# Minibinder variants against a Viridibacillus esterase

The target is an esterase from Viridibacillus.

Target sequence: MSKKFETELPEDYAELKKEANYTSSWRDRLSAVNELSTCKHPKVIDLLKNRMENDTVYKVQEAAYKALIAFGENIEPPKVQKFDIIKGTDKILIRVKKSLPADHTFEDFAGKLERMRLDVYDAYEGHKGKEFKTWLEQKWTSLNK

Starting binder, the first template: MAAELAAYRRRAEEYFDEMSFSEQYRFNKEFREFLDKHMEEFDEEFEKEVEEAVNEVRRGERR

In silico complex, binder last:
């Protein structure tokens, strides 16, 4: 099998570098990781190692891992999950809830979280997938104490 | 707190693109920690400034 990788940074590397670090869009980070996966360059390898080790969304970690394996790096697969993908999530959700009128709706809560902490919103959306809104509403209901 | 927020916006406008990936990662992490630390102290007007600052730091965000 012939593996052909570019060895020089792409012309749009600066944009891909920023996109791979967007805290508000795991989909954009995934796209950037996939685009960079054709470029075996030390700066790209460092970026991919960071995404594999630190990304909150497993799909992004997995894409970075697969690219690193294809580059011939000797690494272990990223560890899956947890429910605690962002430290202090419950505290953050409580703070958002406290910032709203006592009679607010779940839609008010979800919207406020998205505006104030899009990084948290996006990460859990990416982590939970289709179950995200149900999970978030369950958290919202239980944190009403 | 307002001065610290302004400093983050200025650094994003002036230096972010030239940072290495690790430096950009650390900048974003420090900004998130700033938001966590001061979240209960925000009033409505400052929350709007935070939303604008978050969007500027993320540049290209579709929201």
């Amino acid at each position: 099998m012939s593996k052909k990788f570019e060895t020089e940074l792409p012309e749009d590397y600066a944009e891909l570098k920023k996109e791979a670090n967007y805290t508000s869009s795991w989909r954009d980070r995934l796209s950037a990781v996939n685009e960079l996966s054709t470029c075996k360059h030390p700066k790209v390898i460092d970026l991919l190692k960071n995404r594999m080790e630190n990304d909150t969304v497993y799909k992004v970690q997995e894409a970075a891992y697969k690219a690193l394996i294809a580059f011939g790096e000797n690494i272990e697969p990223p560890k899956v999950q947890k429910f605690d993908i962002i430290k202090g999530t419950d505290k953050i959700l409580i703070r958002v809830k406290k910032s709203l009128p006592a009679d607010h709706t779940f839609e008010d809560f979800a919207g406020k979280l998205e505006r104030m902490r899009l990084d948290v919103y996006d990460a859990y959306e990416g982590h939970k997938g289709k179950e995200f809104k149900t999970w978030l509403e369950q958290k919202w209901t239980s944190l009403n104490k | 707190m307002a001065a610290e927020l302004a400093a983050y916006r200025r650094r994003a406008e002036e230096y972010f693109d030239e940072m290495s990936f690790s430096e950009q990662y650390r900048f974003n992490k420090e900004f998130r920690e700033f938001l966590d630390k001061h979240m209960e102290e925000f009033d409505e007007e400052f929350e709007k400034e935070v939303e604008e600052a978050v969007n500027e730091v993320r540049r290209g965000e579709r929201r």

However plausible they seem, the structures and binding effects described here are computed, not measured.

## Phenylalanine 42 to asparagine

The binder's Phe42 sits in a loop and rests against target Met116. With asparagine there, predicted affinity is about the same, and the template stays. Asn42 only grazes target Arg95, while binder Arg32 gains a contact with target Ile86. The aromatic ring appears dispensable.

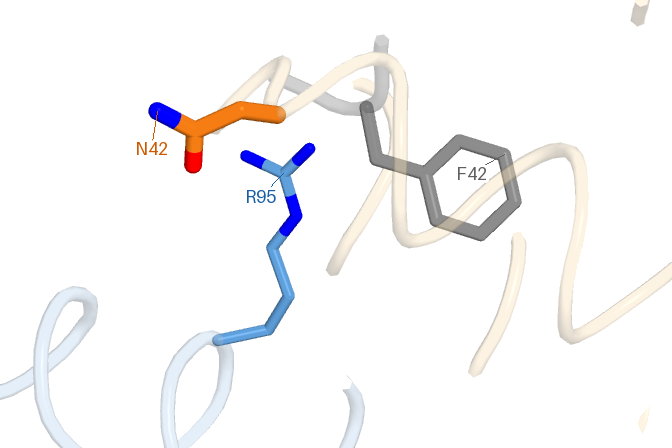
Phenylalanine 42 (gray, overlaid on the new pose) to asparagine (orange), with target Arg95 (blue). The close-ups each come from a single predicted structure, whose polar contacts are dashed; the discussion ignores those that don't recur across predictions.

## Arginine 63 to glutamine

Arg63 ends the binder and has no lasting contact with the target. Swapping it for glutamine leaves predicted affinity essentially unchanged, so the template is kept. Gln63 finds no partner either, which probably explains why the charge matters so little.

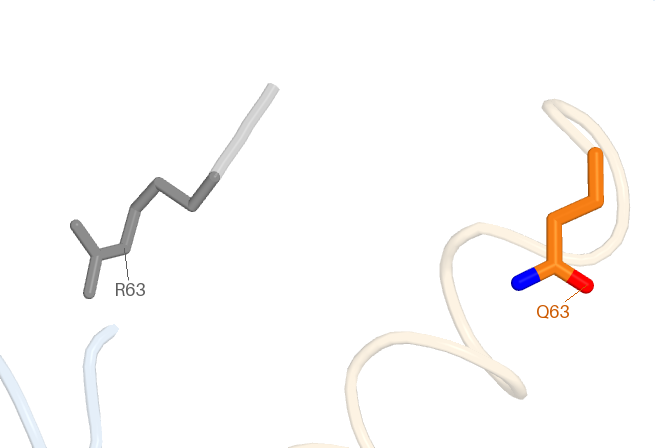
Arginine 63 to glutamine, overlaid, with no target residue close enough to draw.

## Glutamate 40 to tryptophan

In the binder's second helix, Glu40 forms a salt bridge with target Lys98. The tryptophan mutant has far higher predicted affinity and becomes the template.

Trp40 lies against target Ile94, Arg95 and Lys98. Lysine and arginine carry their charges on long hydrocarbon stems, so this basic patch plausibly offers a broad ring more than it offers a carboxylate. Among other shifts, binder Met39 reaches target Lys91 and binder Glu51 pairs with target Lys112.

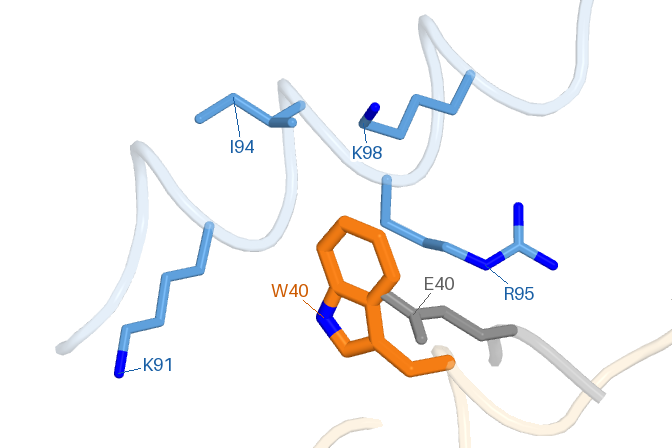
Glutamate 40 to tryptophan, with target Lys91, Ile94, Arg95 and Lys98.

## Glutamate 61 to glycine

Glu61, in the binder's tail, touches target Tyr22 and hydrogen-bonds to it through its own backbone, while also bonding to the backbone of target Thr23. Predicted affinity is lower with glycine. Gly61 merely brushes target Lys18, and binder Asn28 loses its contact with target Thr23. Removing the side chain and freeing the backbone may loosen the tail's hold.

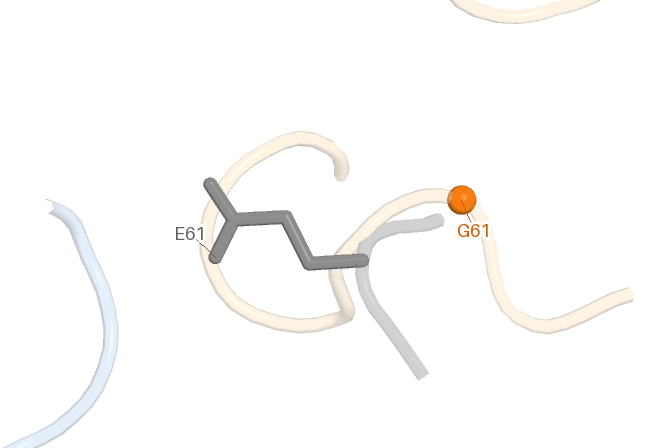
Glutamate 61 to glycine, overlaid, with no target residue within drawing range.

## Phenylalanine 21 to asparagine

The binder's Phe21, in helix 2, contacts target Lys17, Ala20, Asn21, Leu47, Asn50 and Arg51. Asparagine gives higher predicted affinity, and this swap joins Trp40 in the template.

The binder's new Asn21 hydrogen-bonds to the target's Asn21 and Asp46 while still touching Leu47 and Asn50. The site is largely polar, so a small amide that both donates and accepts hydrogen bonds likely suits it better than a ring. Nearby, binder Tyr15 and Phe16 also gain contacts with target Asn21.

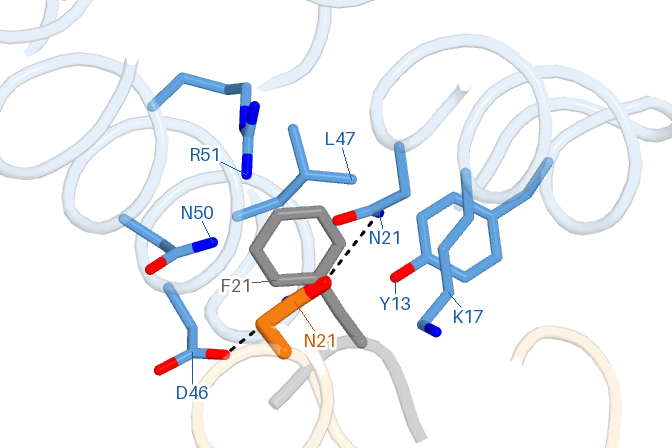
Phenylalanine 21 to asparagine, with target residues including Asn21, Asp46, Leu47 and Asn50.

## Glutamate 47 to tyrosine

From the binder's third helix, Glu47 makes salt bridges with target Arg95 and Lys112 and leans on Met116. Tyrosine sends predicted affinity far lower. The mutant cannot be placed reliably on the target, so its contacts are unknown, but losing the charge that joins two basic residues is a reasonable explanation.

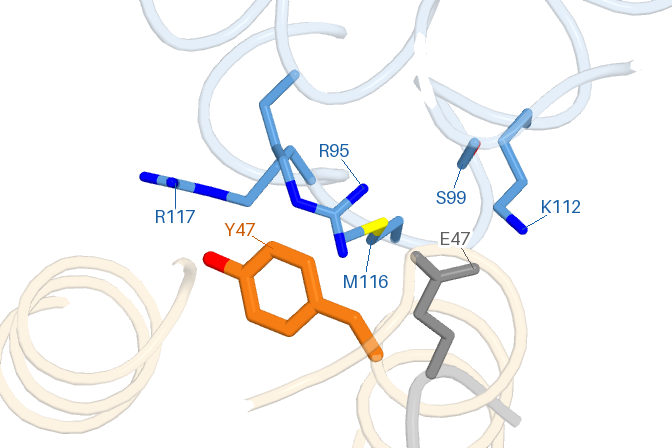
Glutamate 47 to tyrosine, laid onto the template's pose, with target Arg95, Lys112 and Met116.

## Valine 54 to alanine

Val54, also in binder helix 3, makes a nonpolar contact with target Leu118. Trimming it to alanine leaves predicted affinity much lower. Ala54 no longer reaches that leucine and only skims target Arg115. Valine's branches probably fill a gap between the proteins that a lone methyl group cannot.

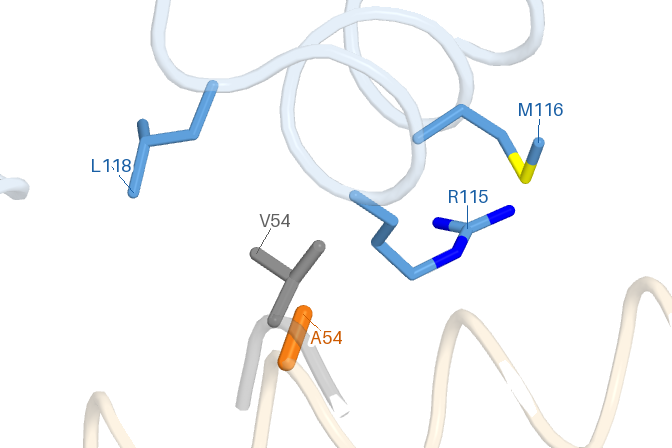
Valine 54 to alanine, with target Arg115, Met116 and Leu118.

## Glutamate 47 to tryptophan

This mutant puts tryptophan in place of binder Glu47, the partner of target Arg95, Lys112 and Met116. Predicted affinity is far lower than the template's, and no trustworthy bound arrangement emerges. The same swap helps at position 40, which suggests that some salt bridges can be traded for nonpolar contact while those of Glu47 cannot.

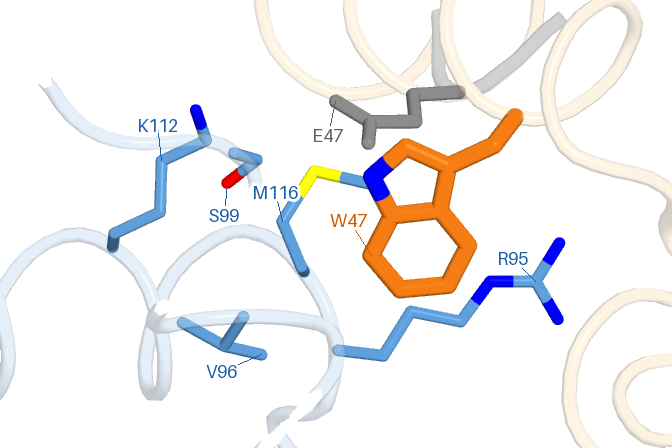
Glutamate 47 to tryptophan, with target Arg95, Val96, Ser99, Lys112 and Met116.

## Glutamine 24 to histidine

Gln24, in binder helix 2, touches target Asn21 and hydrogen-bonds to it. The histidine mutant has lower predicted affinity. His24 keeps the contact without the bond, and binder Tyr15 and Phe16 also let go of target Asn21. A rigid ring may be unable to aim its polar atoms as the flexible amide does.

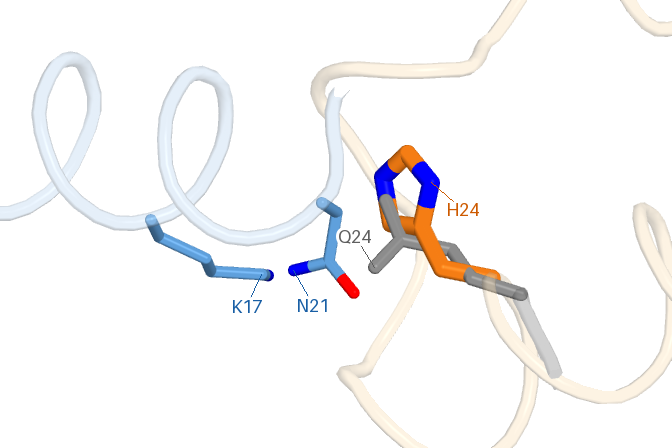
Glutamine 24 to histidine, with target Lys17 and Asn21.

## Phenylalanine 16 to glutamate

In the binder's first helix, Phe16 rests on target Lys18, Asn21 and Tyr22. Glutamate lowers predicted affinity. Glu16 makes no stable contact, even with the lysine, and binder Tyr15 and Gln24 lose their hydrogen bonds to target Asn21. The ring seems to help seat this edge of the interface.

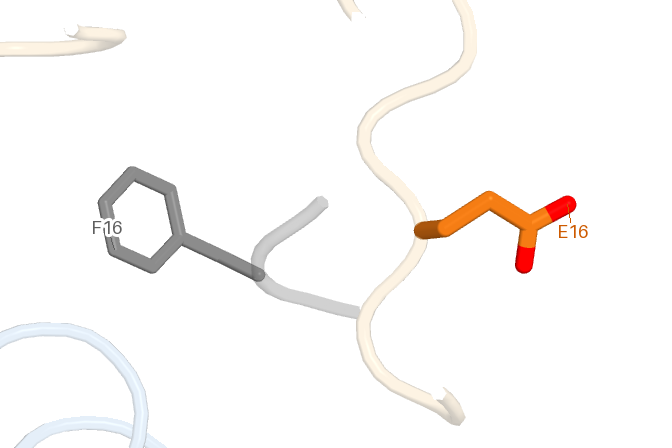
Phenylalanine 16 to glutamate, overlaid, with no target residue near enough to show.

## Glutamate 47 to lysine

Lysine reverses the charge of binder Glu47, which pairs with target Arg95 and Lys112. Predicted affinity comes out far lower, with no dependable model of the complex. Repulsion may contribute, but the neutral rings also fare badly, so the likeliest common cause is loss of the carboxylate.

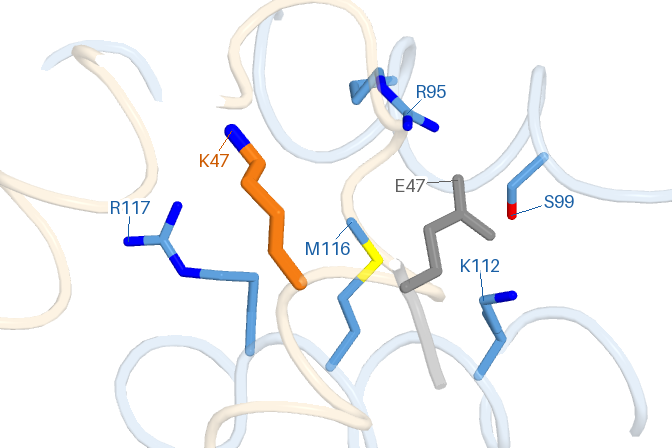
Glutamate 47 to lysine, laid onto the template's pose, with target Arg95, Lys112 and Met116.

## Leucine 35 to tyrosine

Leu35, in binder helix 2, lies against target Arg117. With tyrosine, predicted affinity is much lower. Tyr35 still touches that arginine, so the local contact does not explain the drop. Farther away, binder Tyr15 and Phe16 lose contacts with target Asn21, hinting that the larger ring alters how the binder sits.

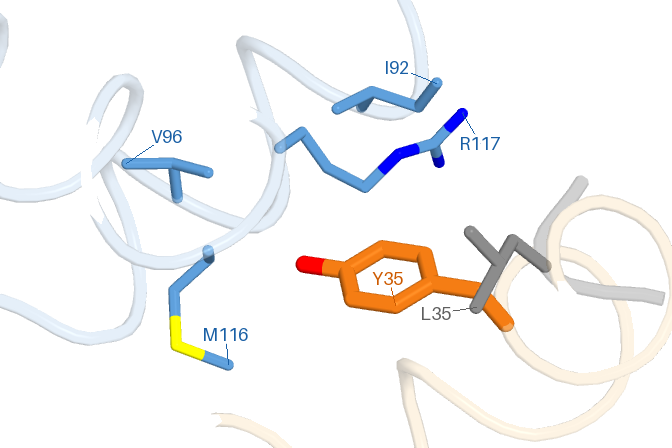
Leucine 35 to tyrosine, with target Ile92, Val96, Met116 and Arg117.

## Arginine 58 to phenylalanine

Late in binder helix 3, Arg58 touches target Ser24 and Leu118 and forms a salt bridge with Glu114. Predicted affinity is higher with phenylalanine, which is carried forward in the template alongside Asn21 and Trp40.

Phe58 nestles against target Thr23, Leu118 and Asp119, and its backbone hydrogen-bonds to the backbones of Thr23 and Ser24. A snug fit against that target loop may outweigh the lost ion pair. Binder Asp17 also regains a salt bridge with target Lys18.

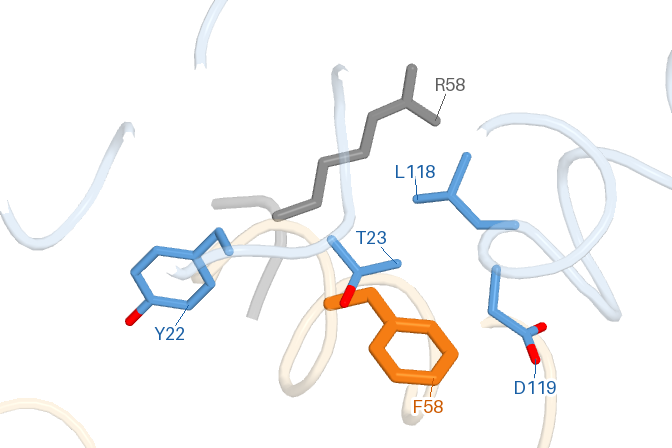
Arginine 58 to phenylalanine, overlaid, with target Tyr22, Thr23, Leu118 and Asp119.

## Aspartate 36 to tyrosine

Asp36, in binder helix 2, forms a salt bridge with target Arg117. The swap to tyrosine yields far lower predicted affinity, and the binder's position becomes uncertain. The arginine probably needs its acidic partner, although the ring's bulk could also be at fault.

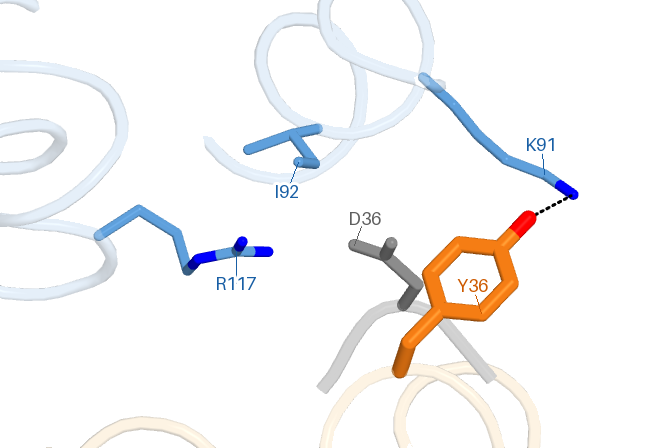
Aspartate 36 to tyrosine, with target Lys91, Ile92 and Arg117.

## Leucine 35 to serine

Here binder Leu35, still resting on target Arg117, becomes a small, polar serine. Predicted affinity falls far below the template's, and no convincing complex is obtained. Since tyrosine is also costly, the position appears to need a nonpolar side chain of about leucine's size.

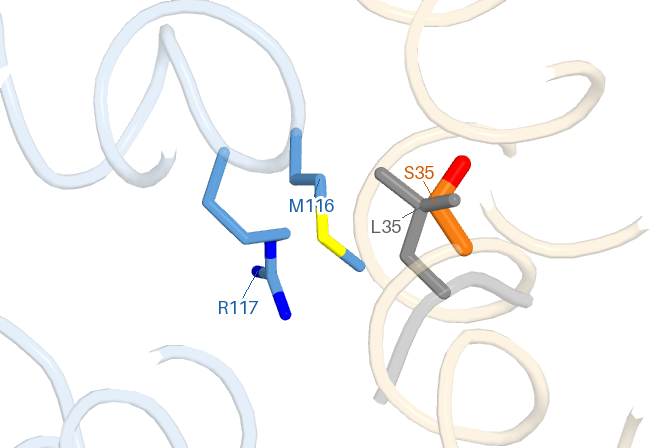
Leucine 35 to serine, laid onto the template's pose, with target Met116 and Arg117.

## Arginine 32 to glutamate

Arg32, in binder helix 2, touches target Asp119. Reversing its charge with glutamate hardly moves predicted affinity, and the template keeps arginine. Glu32 holds the same contact despite bringing two negative charges together, which suggests that charge matters little at this position.

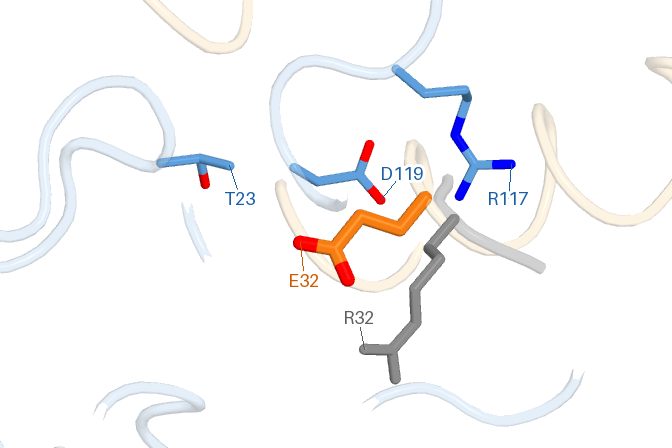
Arginine 32 to glutamate, with target Thr23, Arg117 and Asp119.

## Glutamate 51 to proline

Glu51, midway along binder helix 3, makes salt bridges with target Lys112 and Arg115 and touches Met116. For the proline mutant, predicted affinity is far lower. Pro51 retains only a contact with target Arg115, and binder Phe58 parts from target Leu118. Proline removes the charge and tends to kink helices, and either effect could be responsible.

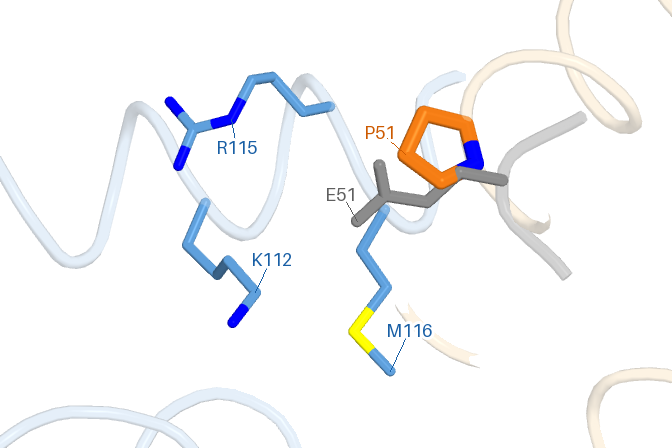
Glutamate 51 to proline, with target Lys112, Arg115 and Met116.

## What this target wants from a binder

The best design in the series combines phenylalanine 21 to asparagine, glutamate 40 to tryptophan and arginine 58 to phenylalanine. Its predicted affinity is far higher than the starting binder's, and its interface is modelled with confidence.

Final binder: MAAELAAYRRRAEEYFDEMSNSEQYRFNKEFREFLDKHMWEFDEEFEKEVEEAVNEVFRGERR

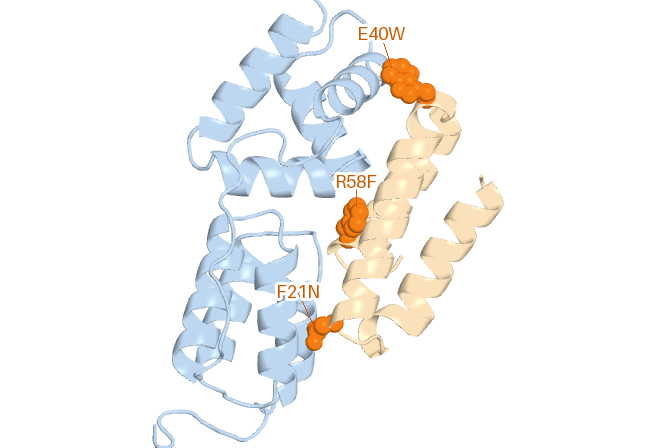
The final complex, with the target pale blue, the binder pale orange and the changed side chains as orange spheres.

The predictions favor acidic side chains facing the target's basic cluster: binder Asp36 against target Arg117, Glu47 against Arg95 and Lys112, and Glu51 against Lys112 and Arg115. Around these they favor well-fitted nonpolar groups: binder Trp40 on target Ile94, Arg95 and Lys98, Leu35 on Arg117, and Val54 and Phe58 on Leu118.

Near the target's Asn21, they prefer hydrogen-bonding amides at binder positions 21 and 24. Binder Phe16 and Glu61 also outperform their tested replacements, whereas positions 32, 42 and 63 tolerate the swaps tried.

The predictions argue against removing the binder's acids at 36, 47 and 51, shrinking Val54, making Leu35 bulkier or polar, and putting proline in the middle of helix 3. Each salt bridge needs judging in its own surroundings, since at binder positions 40 and 58 an aromatic ring is predicted to bind better.